# A nanobody against a Sphingomonas plasmid stabilization protein

Our target is a plasmid stabilization protein from an unclassified Sphingomonas: MILRWSQTARDDLTDILLHIAADDPAMALRFIDGLTTVGEALLDAPRGYPIVDGIRAKNIRRRSYRGYGLYYRVMGERLTILRVLHGARDVHSLLDKNPATD

Our starting binder is this nanobody: QVQLVETGGGLVQAGGSLRLSCAASGNGYSWLTSGWFRQAPGKQRELVAAILGDGITVYADSVKGRFTISRDNTKGSVYLQMNSLKPEDTAVYYCAAILLSPYYPASLYWGRGTQVTVSS

Predicted structure:
Amino acid sequence: MILRWSQTARDDLTDILLHIAADDPAMALRFIDGLTTVGEALLDAPRGYPIVDGIRAKNIRRRSYRGYGLYYRVMGERLTILRVLHGARDVHSLLDKNPATD
Amino acid sequence: QVQLVETGGGLVQAGGSLRLSCAASGNGYSWLTSGWFRQAPGKQRELVAAILGDGITVYADSVKGRFTISRDNTKGSVYLQMNSLKPEDTAVYYCAAILLSPYYPASLYWGRGTQVTVSS
């Protein structure tokens, strides 16, 4: 099974890193490394995390990490991380607008 | 104990270029998220560029299009190519990296810094 980060998920990671680094550079590196490590670890249990309910897009799953959600889909031999979003955001709106555009 | 060592700093005229290199003392480490930070006198240390474990690159707006971060997975080194340098780029540049070994948890390491001075 092959792990992929969508372009939108890559943009999410960039925004998170820059946001944290403005206040705490050391924390920024540790946090983003933790997010990417958790993302890679999804390959150990691709279907081990809950499916997201209440959205039009199907088969999107969520893994939590320190207030963020990694939103992903498994299709055949590919696991695609679609978004990395802070839990306070309107996740349903964001996922329905651009669930896998890149 | 692992130490990161920066090389390639120095004095350069505005419009010039420098290439910074960062290497770890010893070998056998996997280089995960790595980056370059800089600190000018009287300012806080700021992110310049980072390269994540999956190869995604990140740049501060002030250096985008002029600086390029890269990683040599064979040597375990991280580089910063700095083009079109401006006096505002004058700072001490620090390498930072999360290094993983087969026997110990991943840890964040910082270099001692290298001075970059851009004169008009």

The site is mostly helical. It offers a hydrophobic stretch through target residues L13, L17, L18, L29 and I32, with W5 on a strand and charges at R10, R30, D33 and E40. Numbering runs sequentially along each chain, without an antibody scheme.

Every structure and binding change here comes from a computer prediction, and none is measured. We compare each candidate with the parent, the best design so far.

## L108N

We begin in the binder's CDR3 with L108N, which is predicted to improve binding greatly. Leucine rests against target A26, L29 and R30, whereas asparagine makes a hydrogen bond to the backbone of A26. This edge of the site may suit a polar partner better than a greasy one. The candidate becomes the parent.

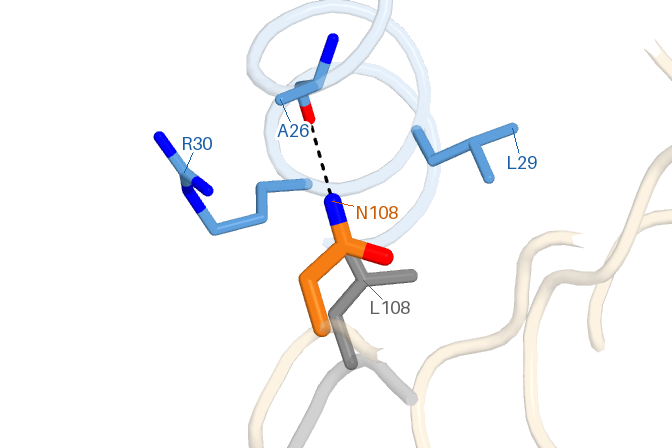
L108N beside target A26, L29 and R30, with the old side chain gray, the new one orange and target residues blue. Throughout, dashed lines are the polar contacts of just the one model drawn; the description keeps to bonds found in a majority of the models.

## L32I, V58I and N108Y

With L32I, V58I and N108Y together, predicted affinity is far lower. In the parent, binder L32 grazes target D33, V58 lies against target T14, L17 and L18, and N108 holds its backbone bond. The candidate has no reliable pose, so we cannot tell which substitution is responsible. We keep the parent.

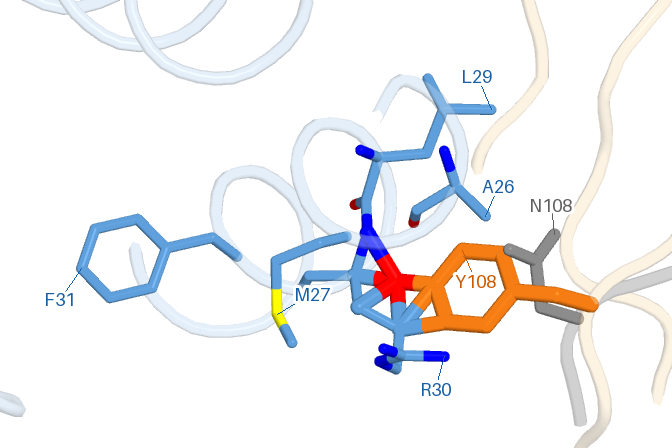
N108Y with target A26, M27, L29, R30 and F31.

## L32K and N108D

Next come L32K and N108D, and the pair comes out ahead in the prediction. In CDR1, lysine turns a glancing contact with target D33 into a salt bridge. Aspartate at 108 trades the backbone bond for a salt bridge with target R30. Both complement the target's charges, though we cannot divide the credit. Both carry forward.

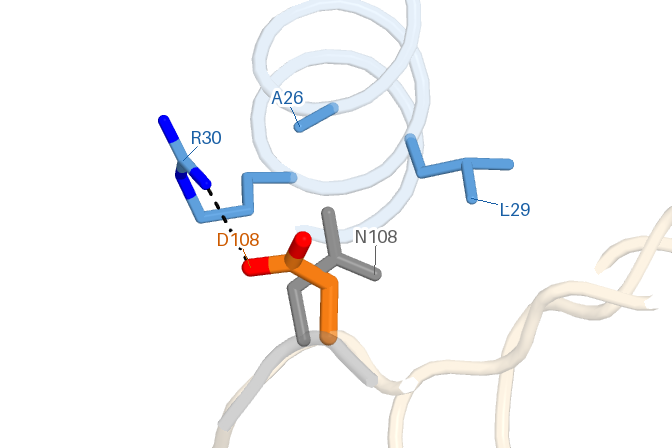
N108D near target A26, L29 and R30.

## L52N

In CDR2, L52N is predicted to impair binding severely. Leucine sits against target I32 and T36. Asparagine gains a hydrogen bond to T36 but loses I32. The same exchange helps at 108, but here a polar bond seems a poor replacement for hydrophobic packing. Leucine stays.

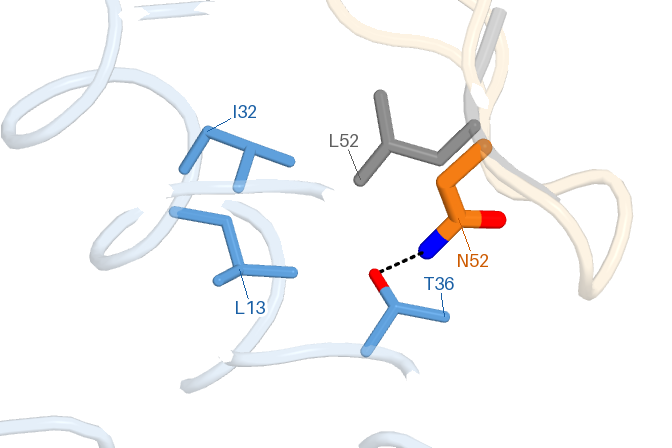
L52N among target L13, I32 and T36.

## G55I

Predicted affinity is higher with G55I. Glycine in this CDR2 position has no lasting contact, while isoleucine reaches target W5 and T36, plausibly covering unused surface. Its neighbor I56 picks up target L13 and T14, and binder K32 adds a salt bridge to target E40, although binder D54 loses its hydrogen bond to W5. This is our new parent.

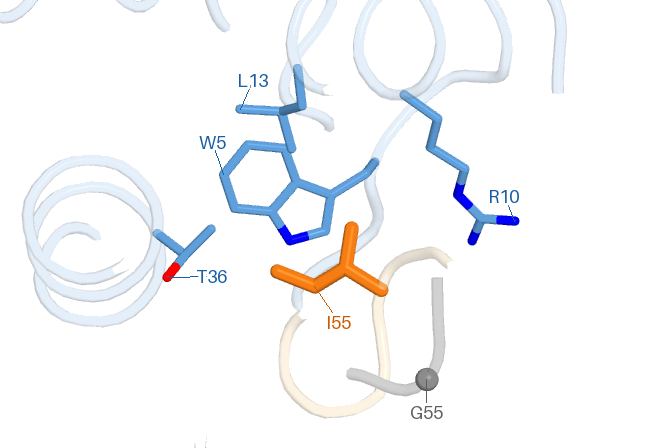
G55I with target W5, R10, L13 and T36, the old binder laid onto the new pose.

## D54V

One position earlier, D54V comes out behind in the prediction. The aspartate has no consistent target contact, and valine only brushes target E40. Binder I55, however, loses its contacts with target W5 and T36, so the cost may be indirect, through the way the loop sits. We retain D54.

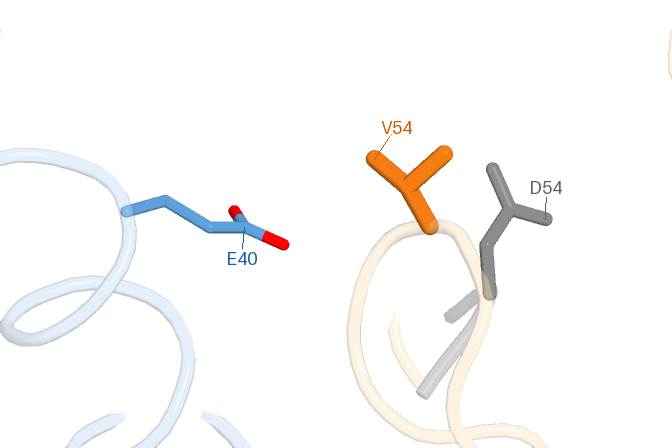
D54V beside target E40.

## K32L and I55G

K32L and I55G restore two starting residues, and predicted affinity is lower. Leucine still touches target D33, but gives up lysine's salt bridges to D33 and E40 and its hydrogen bond to target T37. Glycine leaves target W5 and T36. This supports K32 and I55 as a pair, and both stay.

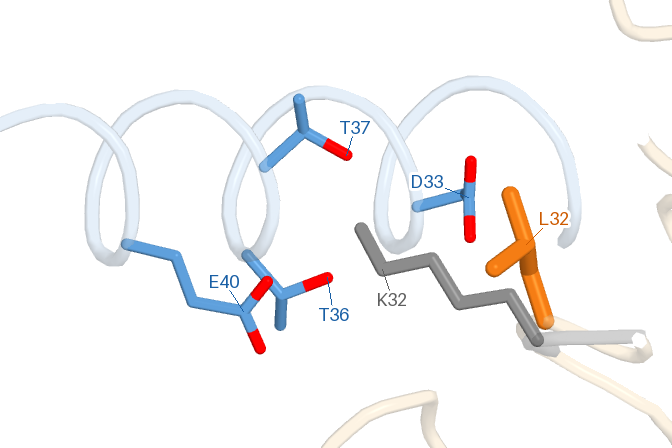
K32L with target D33, T36, T37 and E40.

## Y59L, A97Y and I98L

The combination of Y59L, A97Y and I98L is predicted to impair binding. Binder position 59 skims target L18 either way, tyrosine at 97 loses alanine's faint contact with target L29, and leucine at 98 meets target L29, R30 and D33 just as isoleucine does. Binder D108 and W110 lose some packing, but the contacts point to no clear cause. The parent stands.

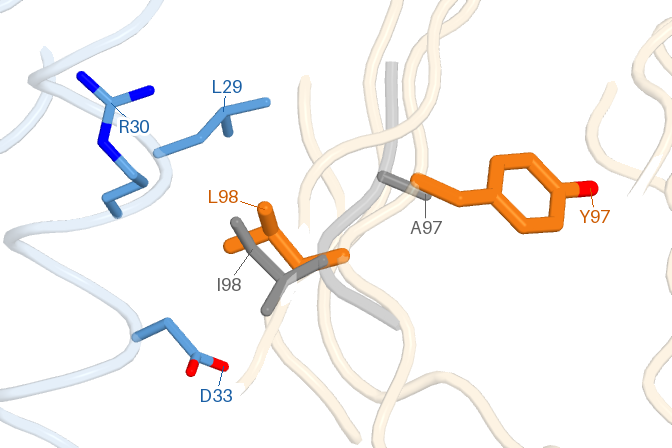
I98L and A97Y near target L29, R30 and D33.

## A106D

A106D leaves predicted binding about the same. The alanine in CDR3 makes no regular contact, and aspartate only just reaches target R30, perhaps too loosely for the opposite charges to matter. We do not carry it forward.

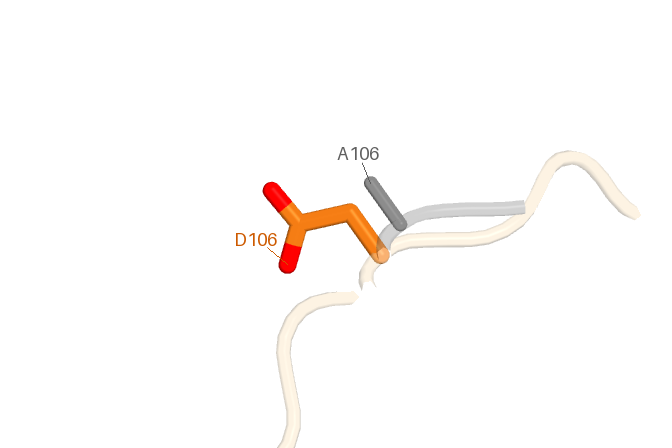
A106D, with no target residue close enough to draw.

## T57K and I98P

T57K with I98P comes out level in the prediction. Neither residue at binder position 57 engages the target. Proline at 98 keeps isoleucine's contacts with target L29, R30 and D33, while binder D108 loses its salt bridge to R30. That bridge appears dispensable in this combination. The parent is unchanged.

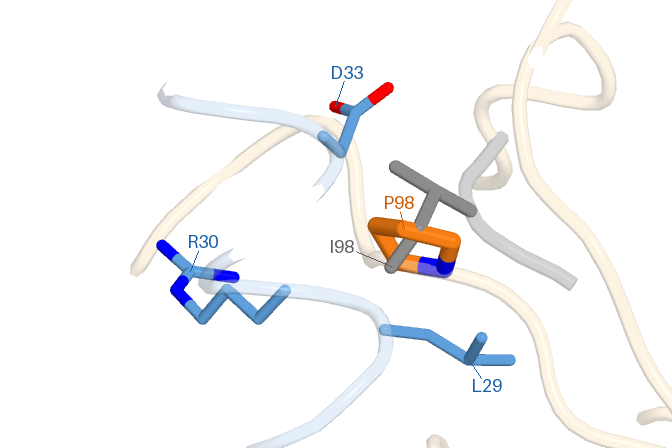
I98P against target L29, R30 and D33.

## T33Y, I56S and D108N

For T33Y, I56S and D108N, predicted affinity hardly moves. Binder T33 hydrogen-bonds to target D33, whereas tyrosine lies against target I32 and D33 and bonds to T36. Serine at 56 keeps only traces of isoleucine's packing on target R10, L13 and T14. Asparagine at 108 swaps the salt bridge for the backbone bond to target A26. Gains and losses may cancel, and we adopt none of these substitutions.

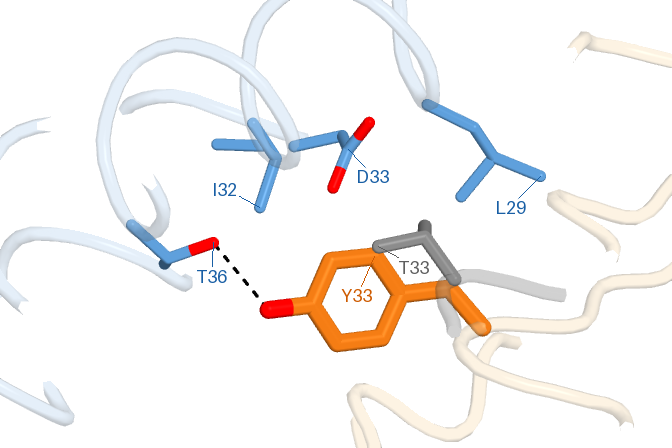
T33Y with target L29, I32, D33 and T36.

## A97T

A97T makes no real difference to predicted binding. Alanine and threonine both sit at the fringe of target L29, so the added hydroxyl seems to find nothing to do. Alanine remains.

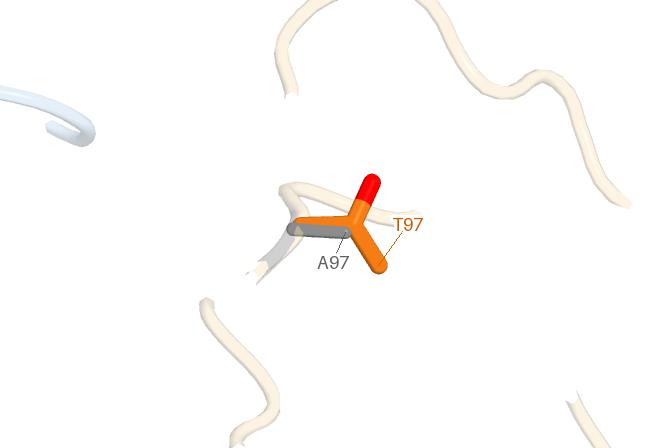
A97T, with no target residue near enough to show.

## T33K, L52D and V58D

Together, T33K, L52D and V58D come out far behind in the prediction, with no trustworthy pose. In the parent, these binder positions meet target D33, I32 and the T14, L17 and L18 patch, respectively. Aspartates facing hydrophobic surface would be costly to bury, which fits the L52N result, but no substitution is isolated. We stay with the parent.

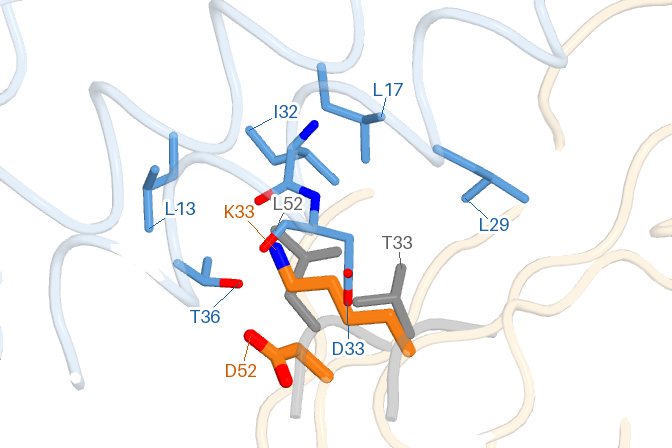
T33K and L52D with target L13, L17, L29, I32, D33 and T36, the variant laid onto the earlier design's pose.

## S34I and A106D

Pairing S34I with A106D leaves predicted affinity essentially unchanged. Binder position 34 makes no steady contact before or after. This time D106 does form a salt bridge with target R30, perhaps a redundant one, since binder D108 already serves that arginine. Neither substitution is kept.

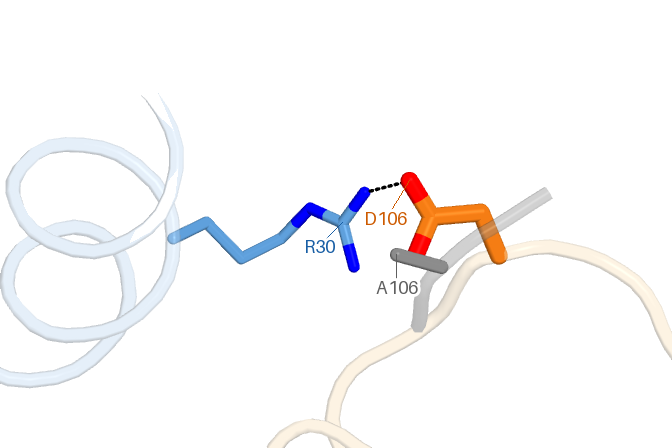
A106D beside target R30.

## I56Y

I56Y is predicted to impair binding. Isoleucine spans target R10, L13 and T14, while tyrosine keeps only R10, and binder V58 loses target L18. Because the smaller serine is tolerated here in combination, the ring's bulk may matter more than the lost contacts. Isoleucine stays.

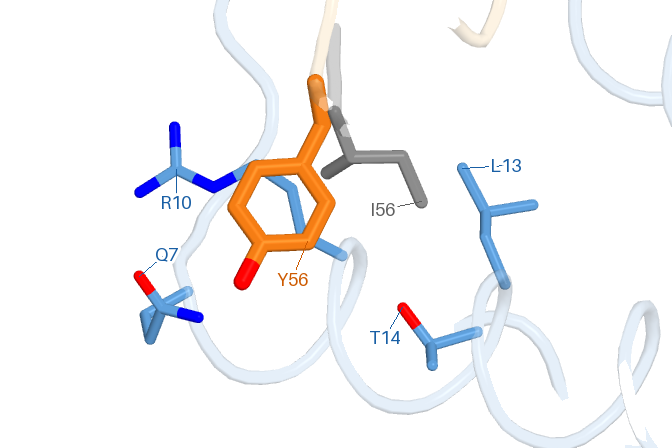
I56Y with target Q7, R10, L13 and T14.

## T33A, L52I and S101P

With T33A, L52I and S101P, predicted affinity is higher. Alanine gives up the hydrogen bond to target D33 and only grazes target L29. Isoleucine at 52 keeps target I32 and adds L17, while position 101 in CDR3 stays off the target. Broader hydrophobic packing could help, as could a loop stiffened by proline, but we cannot separate them. All three carry forward.

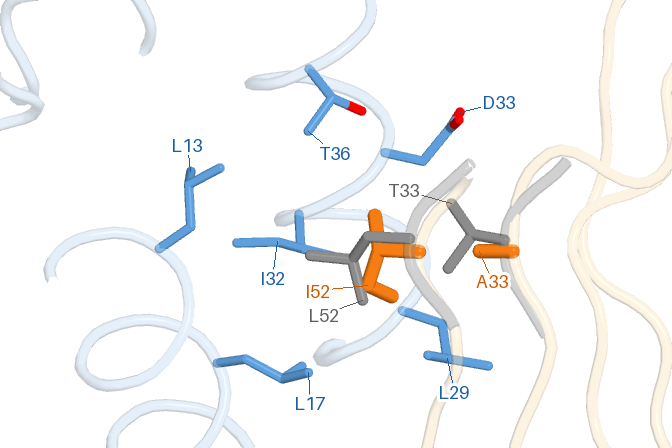
L52I and T33A with target L13, L17, L29, I32, D33 and T36.

## What this target wants

That last candidate is our best overall. It carries L32K, T33A, L52I, G55I, S101P and L108D, has a confidently modelled interface, and comes out far ahead of the start in the prediction.

Here is its sequence: QVQLVETGGGLVQAGGSLRLSCAASGNGYSWKASGWFRQAPGKQRELVAAIIGDIITVYADSVKGRFTISRDNTKGSVYLQMNSLKPEDTAVYYCAAILLPPYYPASDYWGRGTQVTVSS

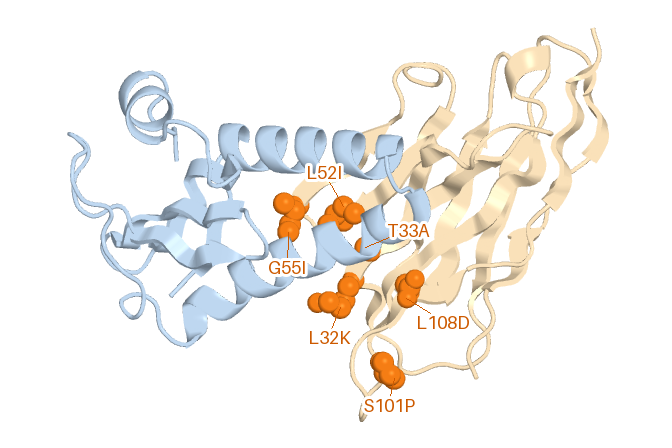
The whole final complex, with the target pale blue, the binder pale orange and side chains that differ from the start as orange spheres.

The predictions favor a hydrophobic center built from branched aliphatic side chains. Binder I52 meets target L17 and I32, I55 covers W5, R10 and T36, I56 meets R10 and L13, and V58 lies against T14, L17 and L18. Binder I98 and the framework's F37, R45, L47 and W110 complete the packing along the target from L17 to D33.

At the edges, they favor matched polar groups: lysine at binder position 32 for target D33, and aspartate or asparagine at 108 for target R30 or the A26 backbone.

They argue against a polar residue at binder position 52, tyrosine at 56, valine at 54 and a return to leucine at 108. An extra acid at 106 brings no predicted gain, so a new polar contact alone is no guarantee of a better design.